# Nanobody substitutions against a bacterial macro domain-containing protein

Target, a macro domain-containing protein from bacteria: MERHTKIFVFGSNLAGRHGKGAALFARQYHGAINGKGEGFQGASYAIPTKNQKLESLPLEQIKEAANRFKAFAATHPEMLFQVTPIGCGLAGYVPVEIAPMFEGCPDNCELPDEFRKVLERQAFF

Starting nanobody (VHH), numbered sequentially: EVQLVESGGGLVQPGGSLRLSCAASDYTSSISGMGWYRQAPGKGREFVAAILSDGSTYYADSVKGRFTISRDNSKNTVYLQMNSLRAEDTAVYYCAATTGRNRSKLYWGQGTQVTVSS

Structure prediction before any mutation:
Amino acid sequence: MERHTKIFVFGSNLAGRHGKGAALFARQYHGAINGKGEGFQGASYAIPTKNQKLESLPLEQIKEAANRFKAFAATHPEMLFQVTPIGCGLAGYVPVEIAPMFEGCPDNCELPDEFRKVLERQAFF
Amino acid sequence: EVQLVESGGGLVQPGGSLRLSCAASDYTSSISGMGWYRQAPGKGREFVAAILSDGSTYYADSVKGRFTISRDNSKNTVYLQMNSLRAEDTAVYYCAATTGRNRSKLYWGQGTQVTVSS
């Protein structure tokens, strides 16, 4: 089967309050589930970047969630994961801080341009 | 998975020119950055030139003004025009590339020998 199921990968909060930005878009258009702060949901996948109080998570916790995402993506080659620049909005992180967490991600992950530029440059330099 | 095949190496006199080519195949996603490294006997592999996905080019100081990198995106092929060759350019030249989805990994070719001798 040449067809891939497209999965919208977005930054979330641990409470699963999908009320703004990419999380709201995921709830409205990709089946994200209110109350579910992490993981596969509908045609989407949530990577938490904020806690239940909507404060930014430490980078180490975001990295742990990104690693769980990469493990999930590796076991679902029939899916195409379209990753957004998670953590780089109001959470206050920049691509150079987040993109390395996606180093070595499976080939069925499409990273945003901002992350791809960081990783490409790091690979050569 | 990604396969890179270099060609164009050989023996050349000092002051001469060579043009290296590297074609990418067997990839499941687009090729993004491409470049060249070299390794002389008894030395580590060193950066020579790169052309990144946005078209920007980079050169090691030792080759600036003498070498030119270019690419044909329709063929996923990168070229290295080497002019004014010197004995110290003698090395195995390796093609390197990143893919569009996983740009953190360099894929390597098997190398092509360039020998500059009088």

All structures here are computed, and every binding outcome is predicted from them rather than measured.

## Variant 1: R103Q/L106V

With R103Q/L106V, predicted affinity worsens relative to the starting design, the first incumbent. In the binder's CDR3, Arg103 forms a salt bridge with target Glu120, and Leu106 rests against target Ala123 and Phe124. Glutamine lacks the charge and valine has less reach, so either could be responsible. The variant cannot be placed reliably on the target and is dropped.

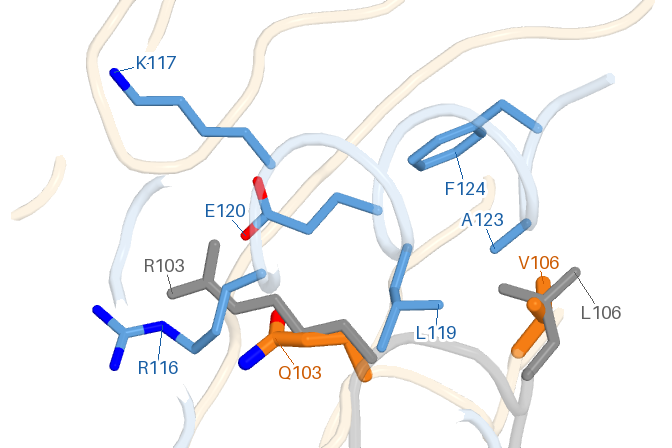
R103Q/L106V near target Arg116, Glu120, Ala123 and Phe124, with old side chains gray, new ones orange and target residues blue. These views use one predicted model apiece and draw its polar contacts as dashes; the description keeps to bonds found in a majority of the models.

## Variant 2: G33D/G100P

Following G33D/G100P, predicted binding is greatly reduced. The backbone of Gly33 in CDR1 hydrogen-bonds to target Glu120, while Gly100 in CDR3 only brushes target Arg116. Aspartate may repel the glutamate, and proline may restrict the loop, but no dependable complex emerges to test either idea. The incumbent stays.

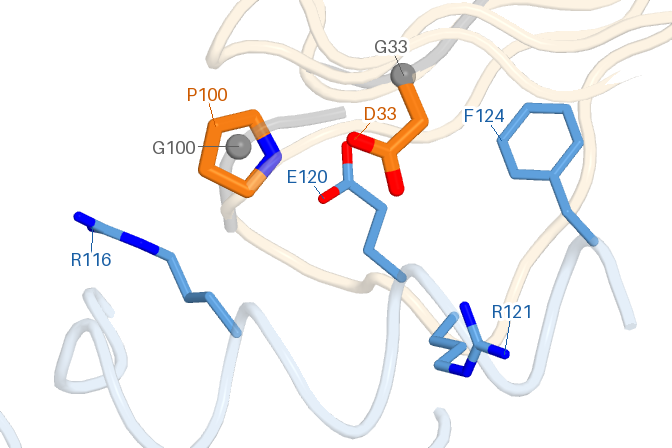
G33D/G100P laid onto the earlier pose, near target Arg116, Glu120 and Phe124.

## Variant 3: L52F/N102L

As far as predicted binding goes, L52F/N102L is beneficial. Leu52 in CDR2 lies against target Glu120 and Phe124; the larger phenylalanine keeps both and reaches Arg121 and Phe125. In CDR3, Leu102 settles against target Glu103, whereas asparagine only skimmed that loop.

Binder Asp54 also gains a salt bridge with target Arg121, though it now sits near the like-charged Glu120, and binder Gly33 loses its hydrogen bond. Better nonpolar packing plausibly explains the gain, but neither substitution is tested alone. Both carry forward in the new incumbent.

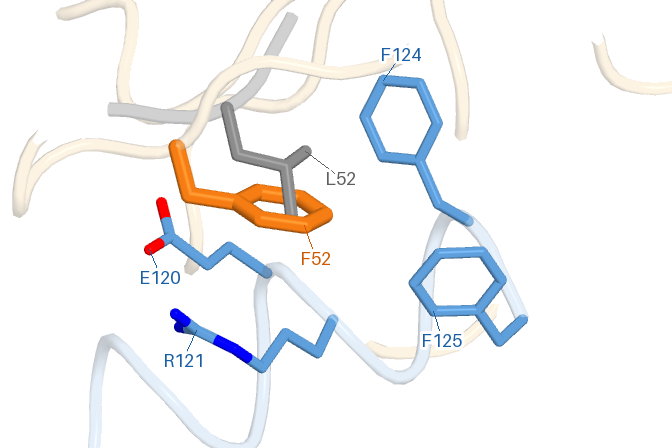
L52F among target Glu120, Arg121, Phe124 and Phe125.

## Variant 4: G35L/S53D

Incorporating G35L/S53D is expected to reduce affinity sharply. Gly35 in CDR1 is just within reach of target Phe124, where leucine may not fit. Ser53 in CDR2 hydrogen-bonds to target Glu120 through both backbone and side chain, and aspartate would replace a hydrogen-bond donor with a repelling charge. The variant has no convincing pose, and the incumbent stands.

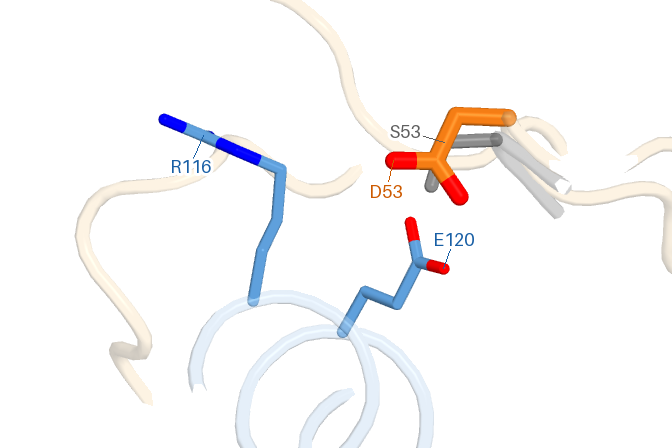
S53D laid onto the earlier pose, beside target Arg116 and Glu120.

## Variant 5: G33A/G100R

With G33A/G100R, predicted affinity improves greatly. Alanine's methyl group turns the faint contact at binder position 33 into packing against target Glu120 and Phe124. Gly100 only grazed the target, but arginine lies along target Asp107 and hydrogen-bonds to the backbone of Asp107 and Cys109. Its long side chain, tipped with hydrogen-bond donors, suits a loop offering carbonyl oxygens.

Binder Ser29 and Ser30 also gain hydrogen bonds to target Asp107, and framework Phe47 reaches target Phe124. Binder Asp54 no longer sits near target Glu120, although some packing by binder Ser32 and Asp54 is lost. The pair shares the credit, and this variant becomes the incumbent.

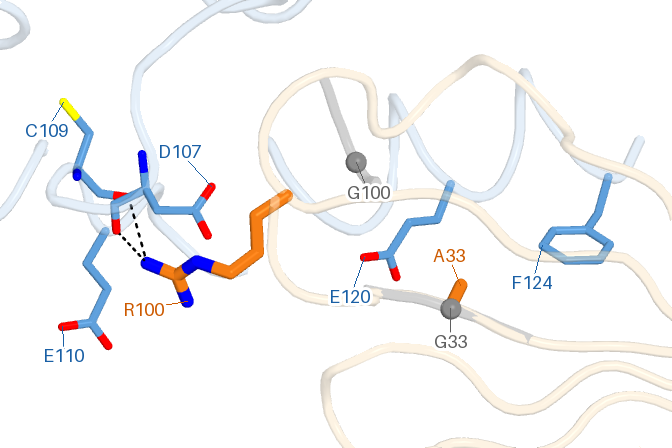
G33A/G100R with the old binder laid onto the new pose, near target Asp107, Cys109, Glu120 and Phe124.

## Variant 6: T98H/L106I

Following T98H/L106I, modelled binding is much weaker. Both CDR3 positions face target Ala123 and Phe124, Thr98 loosely and Leu106 closely. A histidine ring may crowd this patch, and isoleucine, which branches nearer the backbone, may not reproduce leucine's fit. The variant's placement is uncertain, and it is set aside.

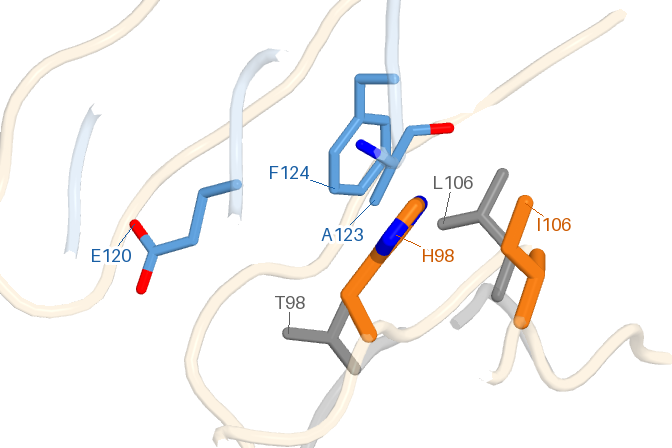
T98H/L106I laid onto the earlier pose, by target Glu120, Ala123 and Phe124.

## Variant 7: L102K/L106Y

For predicted binding, L102K/L106Y is strongly detrimental. Binder Leu102 now only skims target Glu103 and Gly104, so its contacts say little about lysine. Tyrosine at binder position 106 may be too bulky for leucine's place against target Ala123 and Phe124. No reliable complex is found, and the incumbent remains.

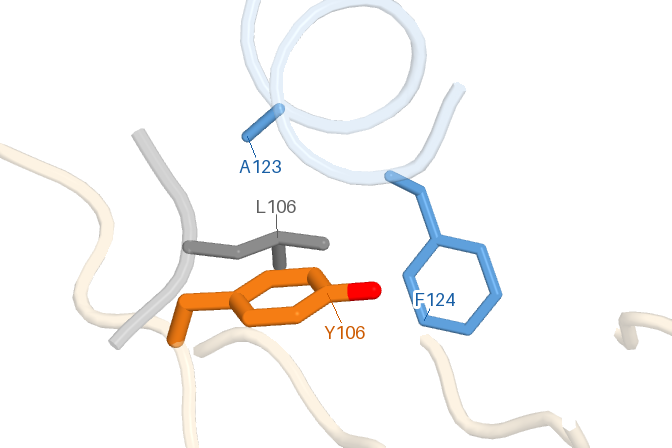
L106Y next to target Ala123 and Phe124.

## Variant 8: G35R/Y58F

Incorporating G35R/Y58F is predicted to lower affinity steeply. Tyr58 in CDR2 leans against target Phe125, and phenylalanine retains the ring for that contact. Replacing binder Gly35 is more drastic, since it brings a long, charged side chain close to target Phe124. Crowding could explain the loss here and with leucine earlier, but without a trustworthy pose this remains an inference. Neither substitution is kept.

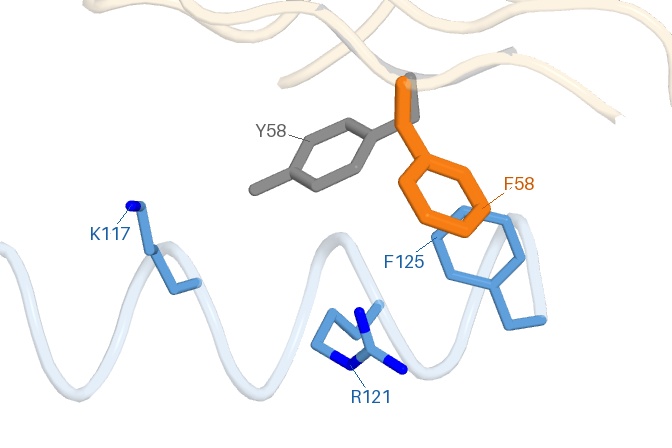
Y58F laid onto the earlier pose, near target Lys117, Arg121 and Phe125.

## Variant 9: F52R/S104N

With F52R/S104N, predicted affinity worsens severely. Binder Phe52 fits against target Glu120, Arg121 and Phe124; arginine removes the ring and brings a like charge toward Arg121. Ser104 in CDR3 hydrogen-bonds to target Glu103 and touches Leu119, an arrangement the larger asparagine may disturb. The variant finds no credible position on the target and is discarded.

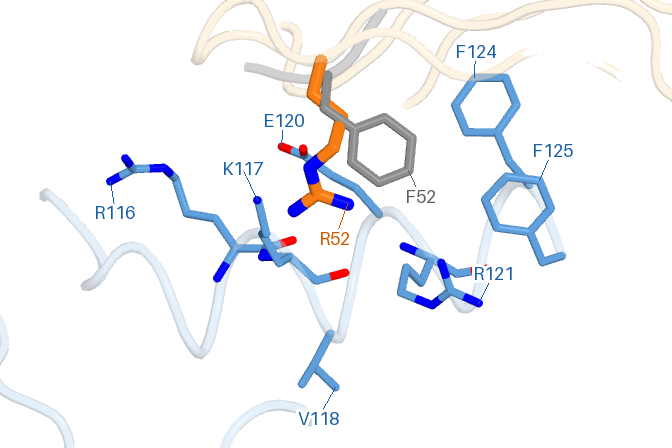
F52R laid onto the earlier pose, among target Glu120, Arg121, Phe124 and Phe125.

## Variant 10: S53R/S104D

Following S53R/S104D, expected binding is greatly reduced. Both binder serines hydrogen-bond to the target, Ser53 with Arg116 and Glu120, and Ser104 with Glu103. The new arginine would approach target Arg116 and the aspartate target Glu103, so each risks repulsion as well as crowding. The complex cannot be modelled with confidence, and the incumbent holds.

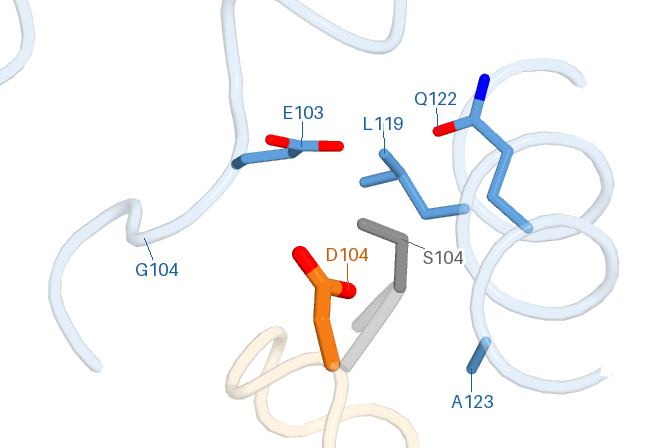
S104D near target Glu103, Gly104 and Leu119.

## Variant 11: D54L/R100G

As far as predicted binding goes, D54L/R100G is highly detrimental. Asp54 in CDR2 now forms a salt bridge with target Lys117, which leucine cannot make. Returning binder position 100 to glycine removes the side chain that grips target Asp107 and Cys109. Either loss could matter, and no dependable pose results. The incumbent is unchanged.

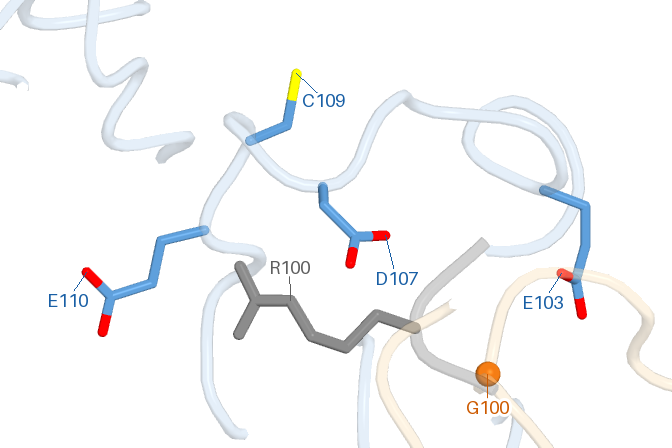
R100G laid onto the earlier pose, by target Asp107, Cys109 and Glu110.

## Variant 12: S53T/R103T

Incorporating S53T/R103T is expected to reduce affinity. Binder Thr53 keeps serine's hydrogen bonds to target Glu120 but loses the one to Arg116. Binder Thr103 keeps the backbone hydrogen bond to target Glu103 and contact with Leu119, but gives up the salt bridge with Glu120. These losses apparently outweigh both relief from the like charge of target Arg116 and new packing between binder Ala96 and target Phe124. The incumbent stays.

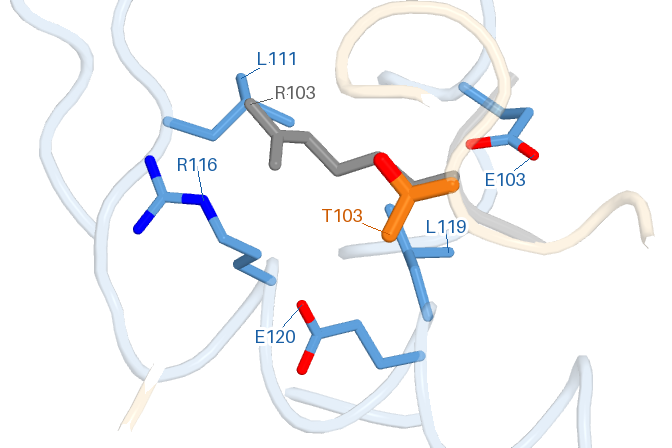
R103T among target Glu103, Arg116, Leu119 and Glu120.

## Variant 13: M34L/R100A

With M34L/R100A, predicted affinity worsens. Position 34 in CDR1 only grazes target Phe124 with either side chain. Binder Ala100 makes no lasting contact, forfeiting arginine's hydrogen bonds to target Asp107 and Cys109. Binder Ser30 also loses its backbone bond to target Asp107, and binder Ser53 its bond to target Arg116, though binder Ala96 gains packing against target Phe124. The missing arginine is the likelier cause, and the variant is dropped.

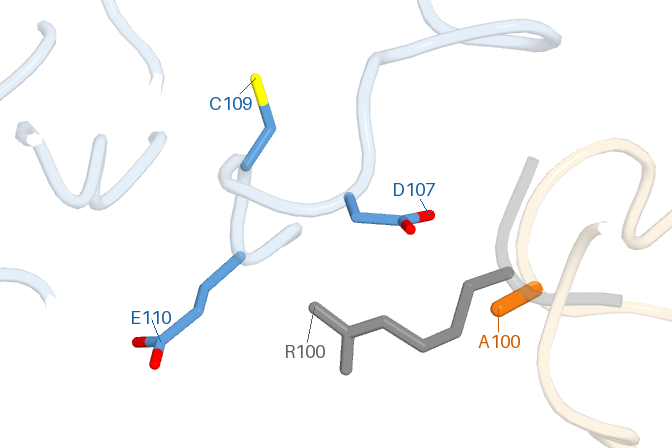
R100A near target Asp107, Cys109 and Glu110.

## Variant 14: M34I/S53R

Following M34I/S53R, modelled binding falls sharply. Binder Met34 has little contact to lose, although isoleucine could alter the nanobody's internal packing. Arginine again replaces the small hydroxyl of binder Ser53 beside target Arg116 and Glu120, and again no reliable pose emerges. The repetition suggests that arginine fits poorly there. The incumbent stands.

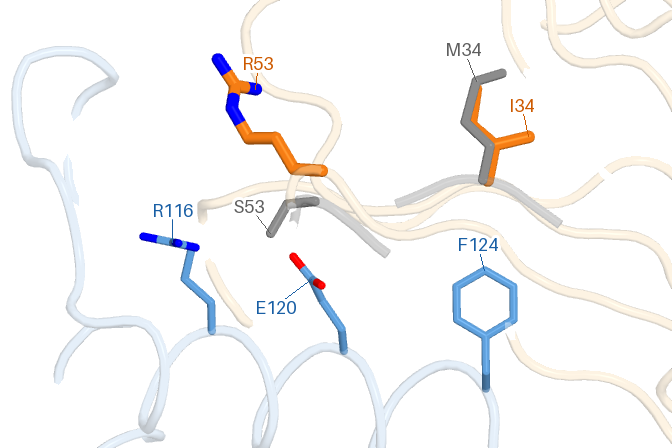
M34I/S53R laid onto the earlier pose, near target Arg116, Glu120 and Phe124.

## Variant 15: A96N/R101T

For predicted binding, A96N/R101T is very detrimental. In CDR3, Ala96 lightly touches target Phe124, whereas asparagine makes no persistent contact. Binder Arg101 rests against target Gly104 with a hydrogen bond between their backbones; threonine merely brushes target Glu103. The binder shifts, its Ser29 and Ser30 lose hydrogen bonds to target Asp107, and its Ala33 loses packing against target Phe124. Either substitution could cause the movement, and neither is kept.

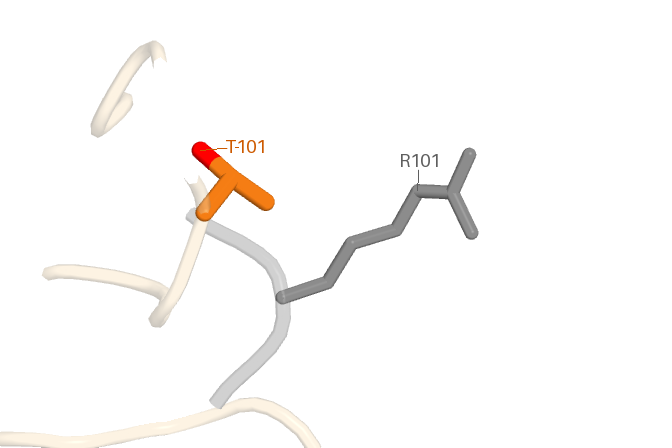
R101T with the old binder laid onto the new pose, and no target residue close enough to be drawn.

## Variant 16: R100L/L102N

Incorporating R100L/L102N is predicted to reduce affinity greatly. Binder Leu100 has no side-chain hydrogen-bond donors and only skims target Cys105 and Asp107, while binder Ser30 loses its backbone bond to Asp107. Binder Asn102, like the leucine it replaces, makes only faint contact with target Glu103. Losing arginine's hydrogen bonds fits all the variants that remove it, but these contacts do not explain why the drop exceeds that of M34L/R100A. The incumbent remains.

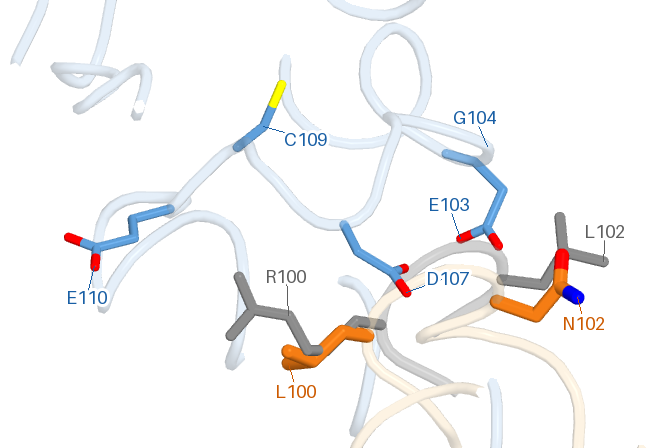
R100L/L102N near target Glu103, Gly104, Asp107 and Cys109.

## The final design

The best design is variant 5, which carries G33A/L52F/G100R/N102L. It has a confidently modelled interface and is predicted to bind far better than the starting nanobody.

Final sequence: EVQLVESGGGLVQPGGSLRLSCAASDYTSSISAMGWYRQAPGKGREFVAAIFSDGSTYYADSVKGRFTISRDNSKNTVYLQMNSLRAEDTAVYYCAATTRRLRSKLYWGQGTQVTVSS

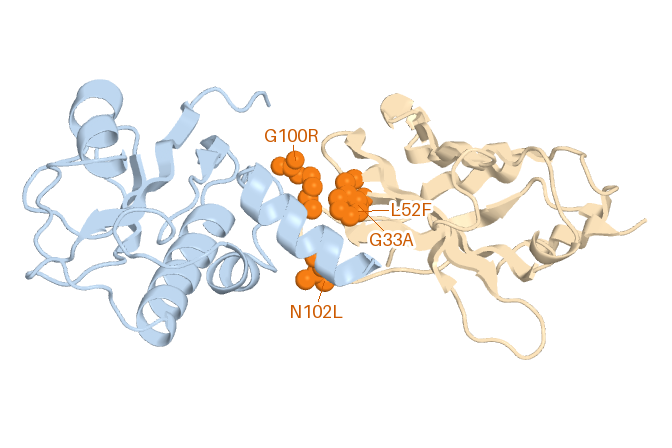
The whole final complex, with the target pale blue, the binder pale orange and side chains that differ from the start as orange spheres.

## What this target wants from a binder

The predictions favor close nonpolar packing around target Phe124 and Phe125. The binder supplies aromatic rings at Tyr37, Phe47, Phe52 and Tyr58, small side chains at Ala33 and Ala50, and Leu106 against target Ala123 and Phe124. Framework Tyr37 also hydrogen-bonds to the backbone of target Phe124.

They also favor polar partners for the target's charged residues. Binder Ser32, Ser53 and Arg103 engage target Glu120, and binder Asp54 pairs with target Lys117. Along the target loop from Glu103 to Cys109, binder Arg100 supplies long-reaching hydrogen-bond donors, supported by binder Ser29, Ser30, Arg101 and Ser104.

Because the substitutions come in pairs, the cautions for single binder positions are inferences. The predictions argue against bulk at positions 35 and 98, acidic side chains at 33, 53 and 104, and arginine at 52 or 53. They likewise disfavor giving up Arg100 or Arg103, or replacing Leu106 with valine, isoleucine or tyrosine.